User: The target is an archaeal probable Brix domain-containing ribosomal biogenesis protein.

Target sequence: MIITTARKPSSKTRIFCKHLSRFTGWEYVTRGKTSLEMLADEPFLLVGEHKGNPGSFNFYTNGSSVLSIYFSVSTEKDTRPGEEPTVEGESPLASAFSKASGLKMEGTSERIIRVNDKIEFIDKDTPVIILKVLGKRGEGIV

Starting minibinder: QELYGFSDGQFQLYLEVQAADSKAEYDRIIDAYEAAGVIDKNSPEFKKFYDDFIKDAAEALEEEQ

The two are predicted to dock like this:
């Protein structure tokens, strides 16, 4: 999975993308080097912002948006690079997140993305990134 | 789906503006949304939405010339 942004992201958004990249193992590619058309054959995550704060995820598969989440960041801490996370949750959003990201909901990992009314990025039982979900759009989400 | 602070069309427009590579692409997006009746550029609702969610991204595209 590739992480990118709109053009000229704020420093807060850039820091968020670096933390997300370290947690997930996804590659953060700065927008200045990447046209989204160049990524058309690869899944990517566009991190959007609102008034200089990270505020949305937009997952693309084959050049099409497949899942969008609007959120506010409640917690954000740095992590070291670690093992690939697994997705947890029993909601349609959790299943959509797993499908859009390519992360599995089965197996064991010390890193967990728990998807409910919040999205919690958990390293060894410690939440390091917490997103409060404020809106969502995607196939199979009502 | 209910989106906090957004209509469905506003959320979609916000997301597409975040993805735009150039001012020309941004202009085509705006024109398409207006032609489809999703937005009205002259309405007070759109002006407030623009100021709150679109303006910074639009200005960044102008600066990337």
């Amino acid at each position: 999975m590739i992480i990118t942004t709109a053009r000229k992201p704020s420093s807060k958004t850039r820091i968020f993308c670096k933390h997300l990249s370290r947690f997930t193992g996804w590659e953060y590619v700065t927008r200045g080097k990447t046209s989204l058309e160049m990524l058309a054959d690869e899944p990517f995550l566009l991190v959007g912002e609102h008034k200089g704060n990270p505020g949305s995820f937009n997952f693309y598969t084959n050049g099409s948006s497949v899942l969008s989440i609007y959120f506010s960041v409640s917690t954000e801490k740095d992590t070291r690079p670690g093992e690939e996370p697994t997705v947890e949750g029993e909601s349609p959003l959790a299943s959509a997140f797993s499908k859009a990201s390519g992360l599995k909901m089965e197996g064991t990992s010390e890193r967990i993305i728990r998807v409910n009314d919040k999205i919690e990025f958990i390293d060894k039982d410690t939440p390091v990134i917490i997103l409060k979900v404020l809106g969502k759009r995607g196939e199979g989400i009502v | 789906q209910e989106l906090y602070g957004f209509s469905d069309g506003q959320f979609q427009l916000y997301l597409e503006v975040q993805a735009a590579d150039s001012k020309a692409e941004y202009d085509r997006i705006i024109d398409a949304y207006e032609a489809a009746g999703v937005i009205d550029k002259n309405s007070p609702e759109f002006k407030k939405f623009y100021d709150d969610f679109i303006k910074d991204a639009a200005e960044a595209l102008e600066e990337e010339q």

Structures and outcomes are computed rather than measured, with each effect drawn from a comparison of predicted interfaces.

The first candidate is D56E, in the binder's third helix, where D56 only grazes the target's K51. What happens?

Advisor: The change is predicted to be neutral, so the starting design remains the reference. E56 rests against target K51 and hydrogen-bonds to the backbone of K51 and G52, but repulsion from the target's nearby E49 may cancel the gain.

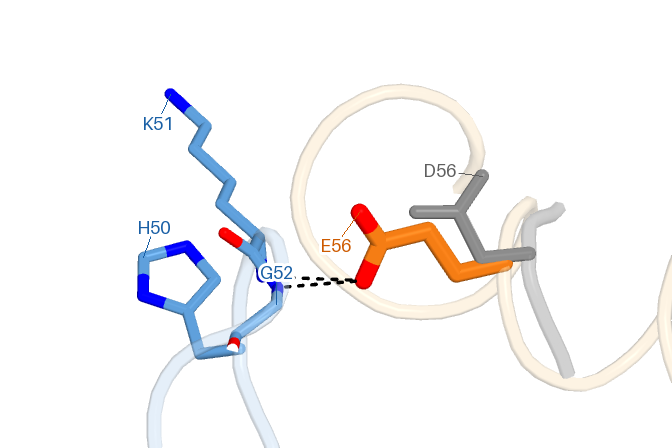
D56E, with the old side chain in gray, the new one in orange, and target H50, K51 and G52 in blue. In every panel, a dashed line is a polar contact in that particular model; the description keeps to bonds found in a majority of the models.

User: What about A19V in the first helix? The backbone of A19 hydrogen-bonds to target R31.

Advisor: The calculation strongly disfavors it. The binder cannot be placed reliably, so no contacts explain the result, though valine may be too bulky here.

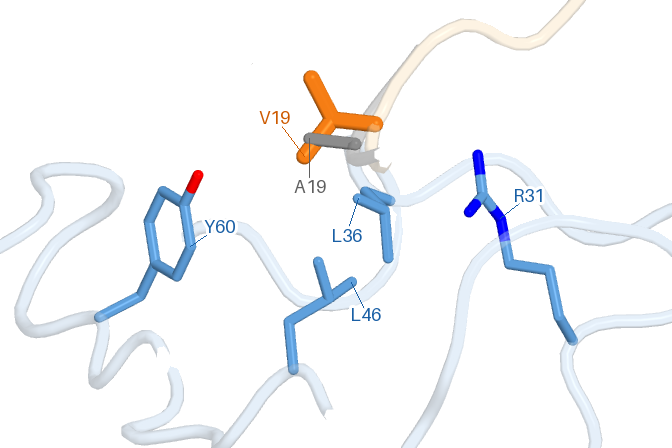
A19V with target R31, L36, L46 and Y60.

User: In the same helix, L15 lies against target N58 and S68. How does L15V fare?

Advisor: It is predicted to be deleterious, and the binding geometry becomes uncertain. Valine branches close to the backbone, which may suit this helix poorly.

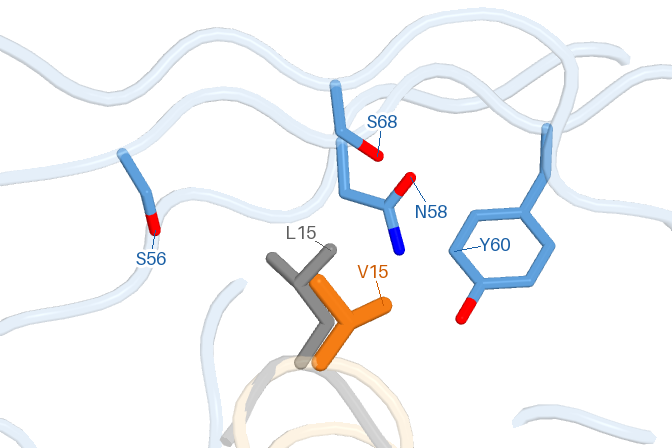
L15V with target S56, N58, Y60 and S68.

User: And Y4N+L61G? Y4, in a loop, touches target L134 and shares a backbone hydrogen bond with it. L61, in the third helix, contacts target R7.

Advisor: The pair is disfavored. No dependable arrangement emerges, and although both changes remove packing surface, neither can be blamed individually.

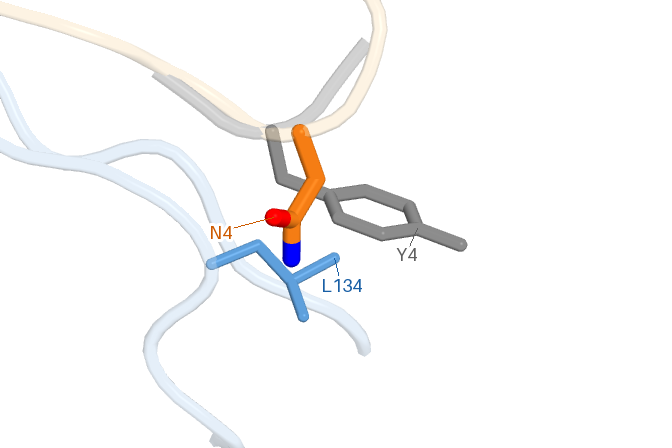
Y4N with target L134.

User: Near the end of the third helix, E64 touches target R7 and K8, forming a salt bridge with R7. What does E64L do?

Advisor: It is favored by the calculation and becomes the reference. L64 gives up the salt bridge but still touches both residues. Arginine and lysine have hydrocarbon stems beneath their charged tips, which probably suit leucine.

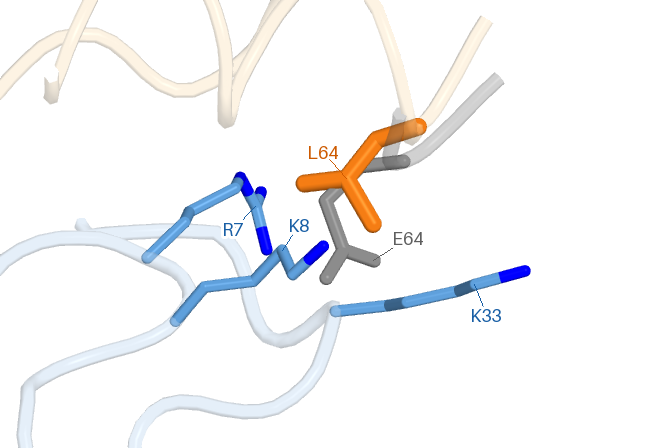
E64L with target R7, K8 and K33.

User: With E64L in place, what about L61I, where the leucine leans on target R7?

Advisor: This is predicted to be strongly deleterious. I61 makes no lasting target contact, and binder L64 loses target K8. Moving the branch toward the backbone may upset how this end of the helix sits.

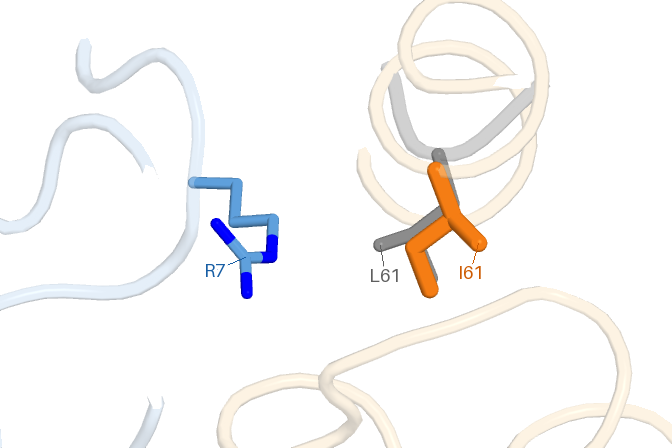
L61I with target R7.

User: Y14, in the first helix, contacts target E49 and S56, hydrogen-bonding to S56 and the E49 backbone. How does Y14L compare?

Advisor: It is heavily disfavored. L14 touches only target H50, and binder L15 loses target S68. Leucine lacks tyrosine's reach and hydroxyl, so the missing hydrogen bonds are a likely cause.

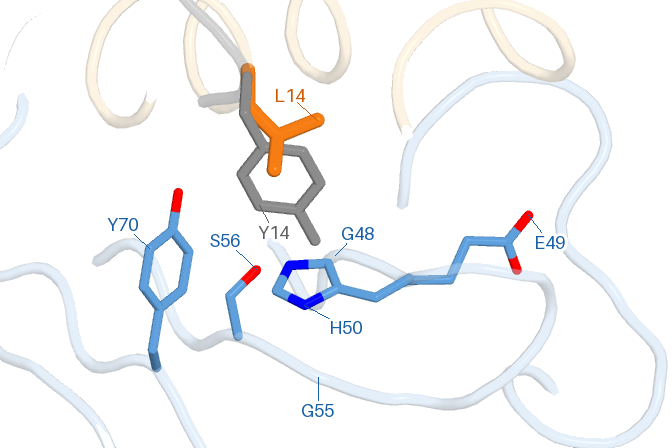
Y14L with target E49, H50, S56 and Y70.

User: Consider D21S+D56S. Loop residue D21 forms salt bridges with target R7 and R31, and hydrogen bonds with R7, S35 and the L36 backbone. D56 brushes target K51 and G52.

Advisor: Together they are predicted to be neutral and are not kept. S21 loses the salt bridges but retains the backbone bond to R7, touches S35 and hydrogen-bonds to R31. S56 of the binder skims target E49, while binder F53 gains target Y70. A small polar residue may preserve enough of the loop's network.

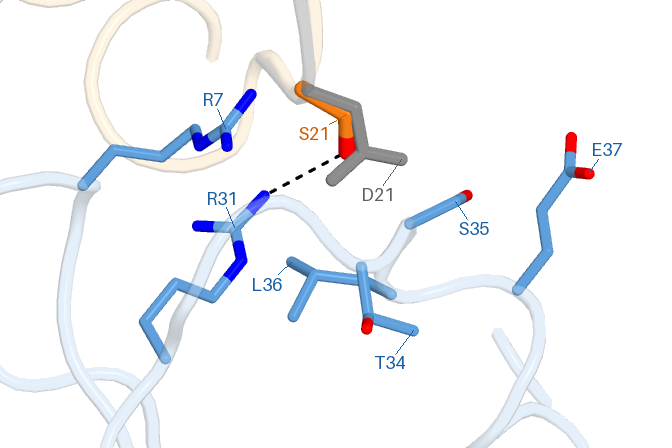
D21S with target R7, R31, S35 and L36.

User: What does L15D do to the position facing target N58 and S68?

Advisor: It is predicted to be beneficial and joins E64L in the reference. D15 hydrogen-bonds to target S68 and Y70, rests on Y70 and forms a salt bridge with R137. Binder Y14 gains contact with Y70, while binder F6 loses Y70, F11 loses S68 and Q12 loses its hydrogen bond to R137. This patch of hydroxyls and positive charge seems better matched by a carboxylate than by leucine or valine.

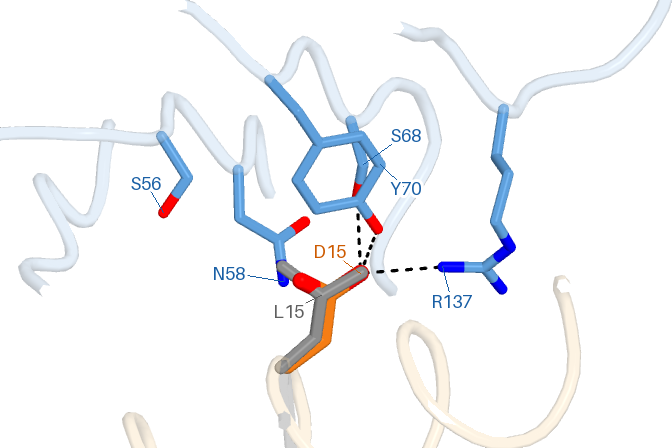
L15D with target N58, S68, Y70 and R137.

User: How about A19W+E63D? A19 has its backbone bond to target R31, and E63, in the third helix, forms a salt bridge with target K8.

Advisor: The calculation disfavors this candidate by a wide margin. W19 keeps the backbone bond, contacts target R31, L39, F44, L46 and Y60, and hydrogen-bonds to Y60. However, D63 scarcely reaches K8, and binder D15 loses its bond to target S68 and its packing against Y70. Tryptophan may displace the helix, but the two effects cannot be separated.

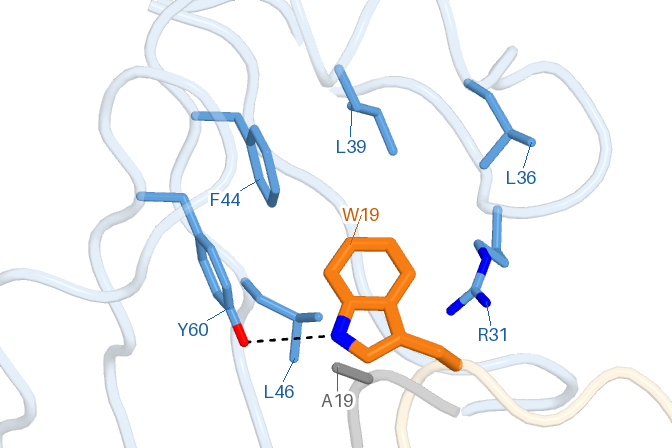
A19W with target R31, L39, F44, L46 and Y60.

User: And A19E alone, at that same contact with target R31?

Advisor: It is predicted to be strongly deleterious, with no trustworthy placement of the binder. A longer, charged side chain may fit badly beside this largely hydrophobic patch.

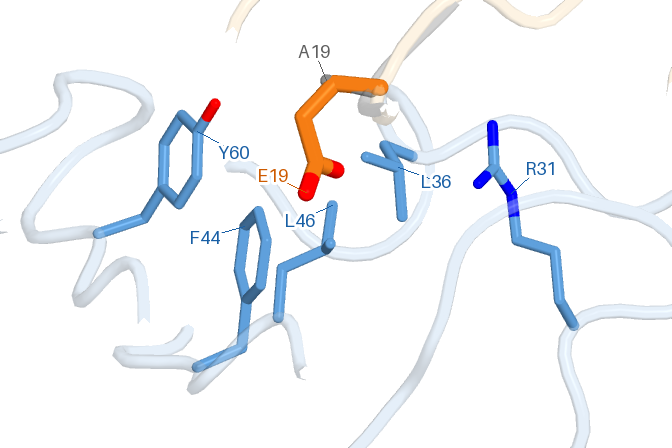
A19E laid onto the reference's pose, with target R31, L36, F44, L46 and Y60.

User: What if that alanine becomes methionine, A19M?

Advisor: This too is strongly disfavored. M19 keeps the bond to target R31 and touches L36 and Y60. Binder L3 and Q18 also gain contacts, but D21 loses its bond to the target's L36 backbone. Every larger residue tried at position 19 fares badly, suggesting that close approach matters more than added contacts.

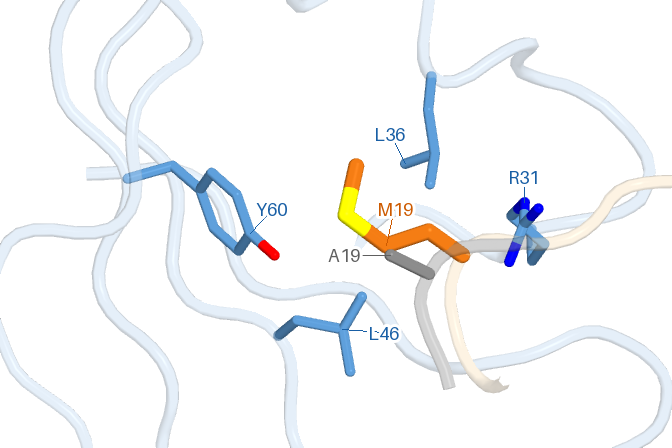
A19M with target R31, L36, L46 and Y60.

User: Neighboring Q18 sits against target A6 and G48 and hydrogen-bonds to the E49 backbone. What is predicted for Q18F?

Advisor: A large deleterious effect. The modelled complex is too uncertain to interpret, but phenylalanine is bulky and its side chain cannot supply that hydrogen bond.

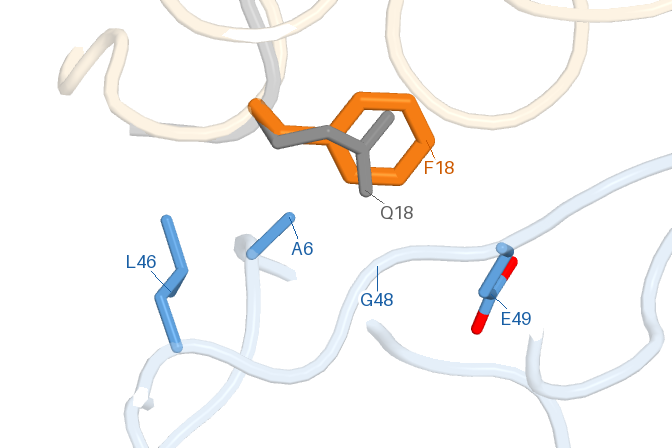
Q18F with target A6, L46, G48 and E49.

User: Q12, also in the first helix, now simply touches target R137. What about Q12M?

Advisor: The calculation disfavors it. M12 still touches R137, so the contacts do not explain the difference.

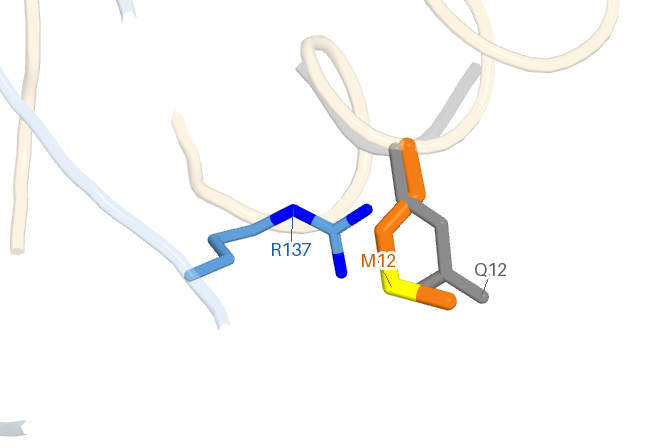
Q12M with target R137.

User: In the third helix, D52 lies against target K51 and forms a salt bridge with it. How does D52E fare?

Advisor: It is favored and carried into the reference. E52 keeps both interactions and adds packing and a hydrogen bond with target H50. The extra methylene probably lets one side chain reach both residues.

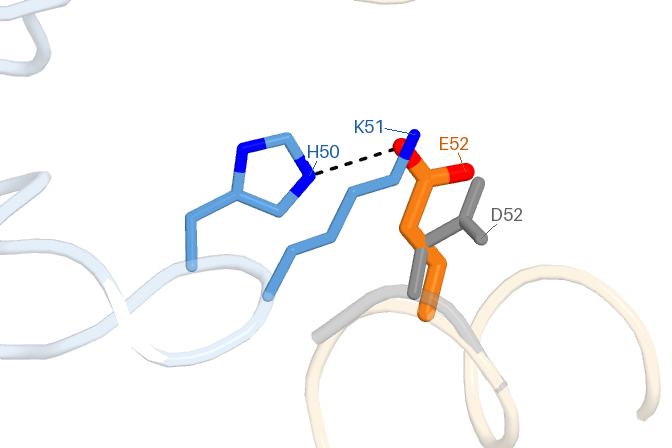
D52E with target H50 and K51.

User: What about L3A+Q10L? L3, in the opening loop, contacts target Y70, L134 and G135. Q10, in the first helix, has no consistent target contact.

Advisor: The pair is predicted to be beneficial, and both changes enter the reference. A3 touches L134 and makes a backbone-to-backbone hydrogen bond with it, while L10 stays off the interface. Binder Y4 gains a hydrogen bond to target H50, and D21 loses its salt bridge with target R7. Alanine may let the loop settle closer, or leucine may steady the helix, but neither change is tested alone.

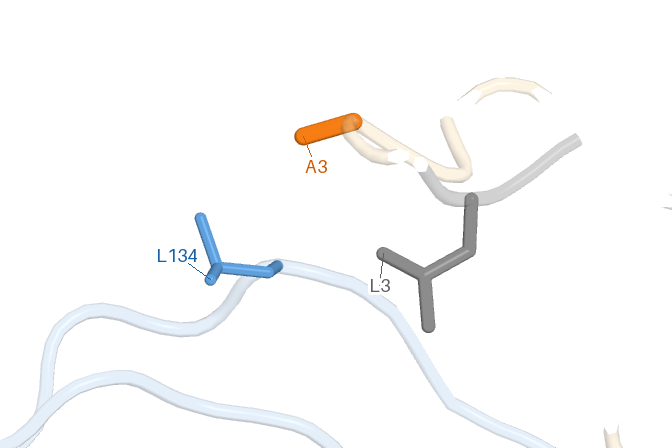
L3A, with the old binder laid onto the new pose, beside target L134.

User: And Q1M+Q18H? Q1, at the binder's tip, grazes target L134 and G135. Q18 still contacts target A6, G48 and the E49 backbone.

Advisor: This candidate is disfavored. M1 lies along target Y70, G135, K136 and R137, and H18 preserves glutamine's contacts. Binder D21 regains its salt bridge with target R7 but approaches the negative E37, while binder E52 loses its H50 packing and K51 salt bridge. These shifts may outweigh the gains, though which change causes them is unclear.

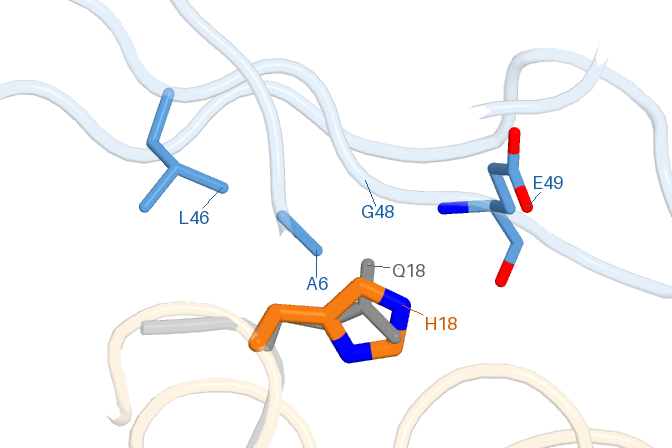
Q18H with target A6, L46, G48 and E49.

User: Which design is best overall, and what does this target want from a binder?

Advisor: The best carries L3A+Q10L+L15D+D52E+E64L. It is strongly favored over the start, and its interface is predicted with confidence.

Final sequence: QEAYGFSDGLFQLYDEVQAADSKAEYDRIIDAYEAAGVIDKNSPEFKKFYDEFIKDAAEALEELQ

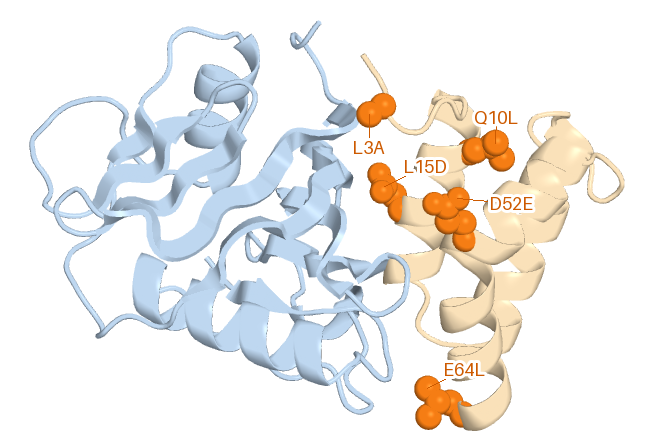
The final complex, with the target in pale blue, the binder in pale orange and the changed side chains as orange spheres.

The predictions favor a first helix rich in polar contacts: tyrosine at 14 for target E49 and S56, aspartate at 15 for target S68, Y70 and R137, and glutamine at 12 and 18. Alanine is preferred at 19, beside target R31, while 21 appears to accept a small polar residue.

In the third helix, they favor glutamate at 52 for target H50 and K51, leucine at 61 against target R7, and leucine at 64 against R7 and K8. Position 56 seems tolerant. Alanine at 3, tested only alongside leucine at 10, pairs its backbone with target L134.

The calculations argue against enlarging position 19, placing valine at 15 or isoleucine at 61, and trading the hydrogen-bonding side chains at 14 or 18 for hydrophobic ones. Extra contacts alone do not ensure better predicted binding, especially when existing ones are lost.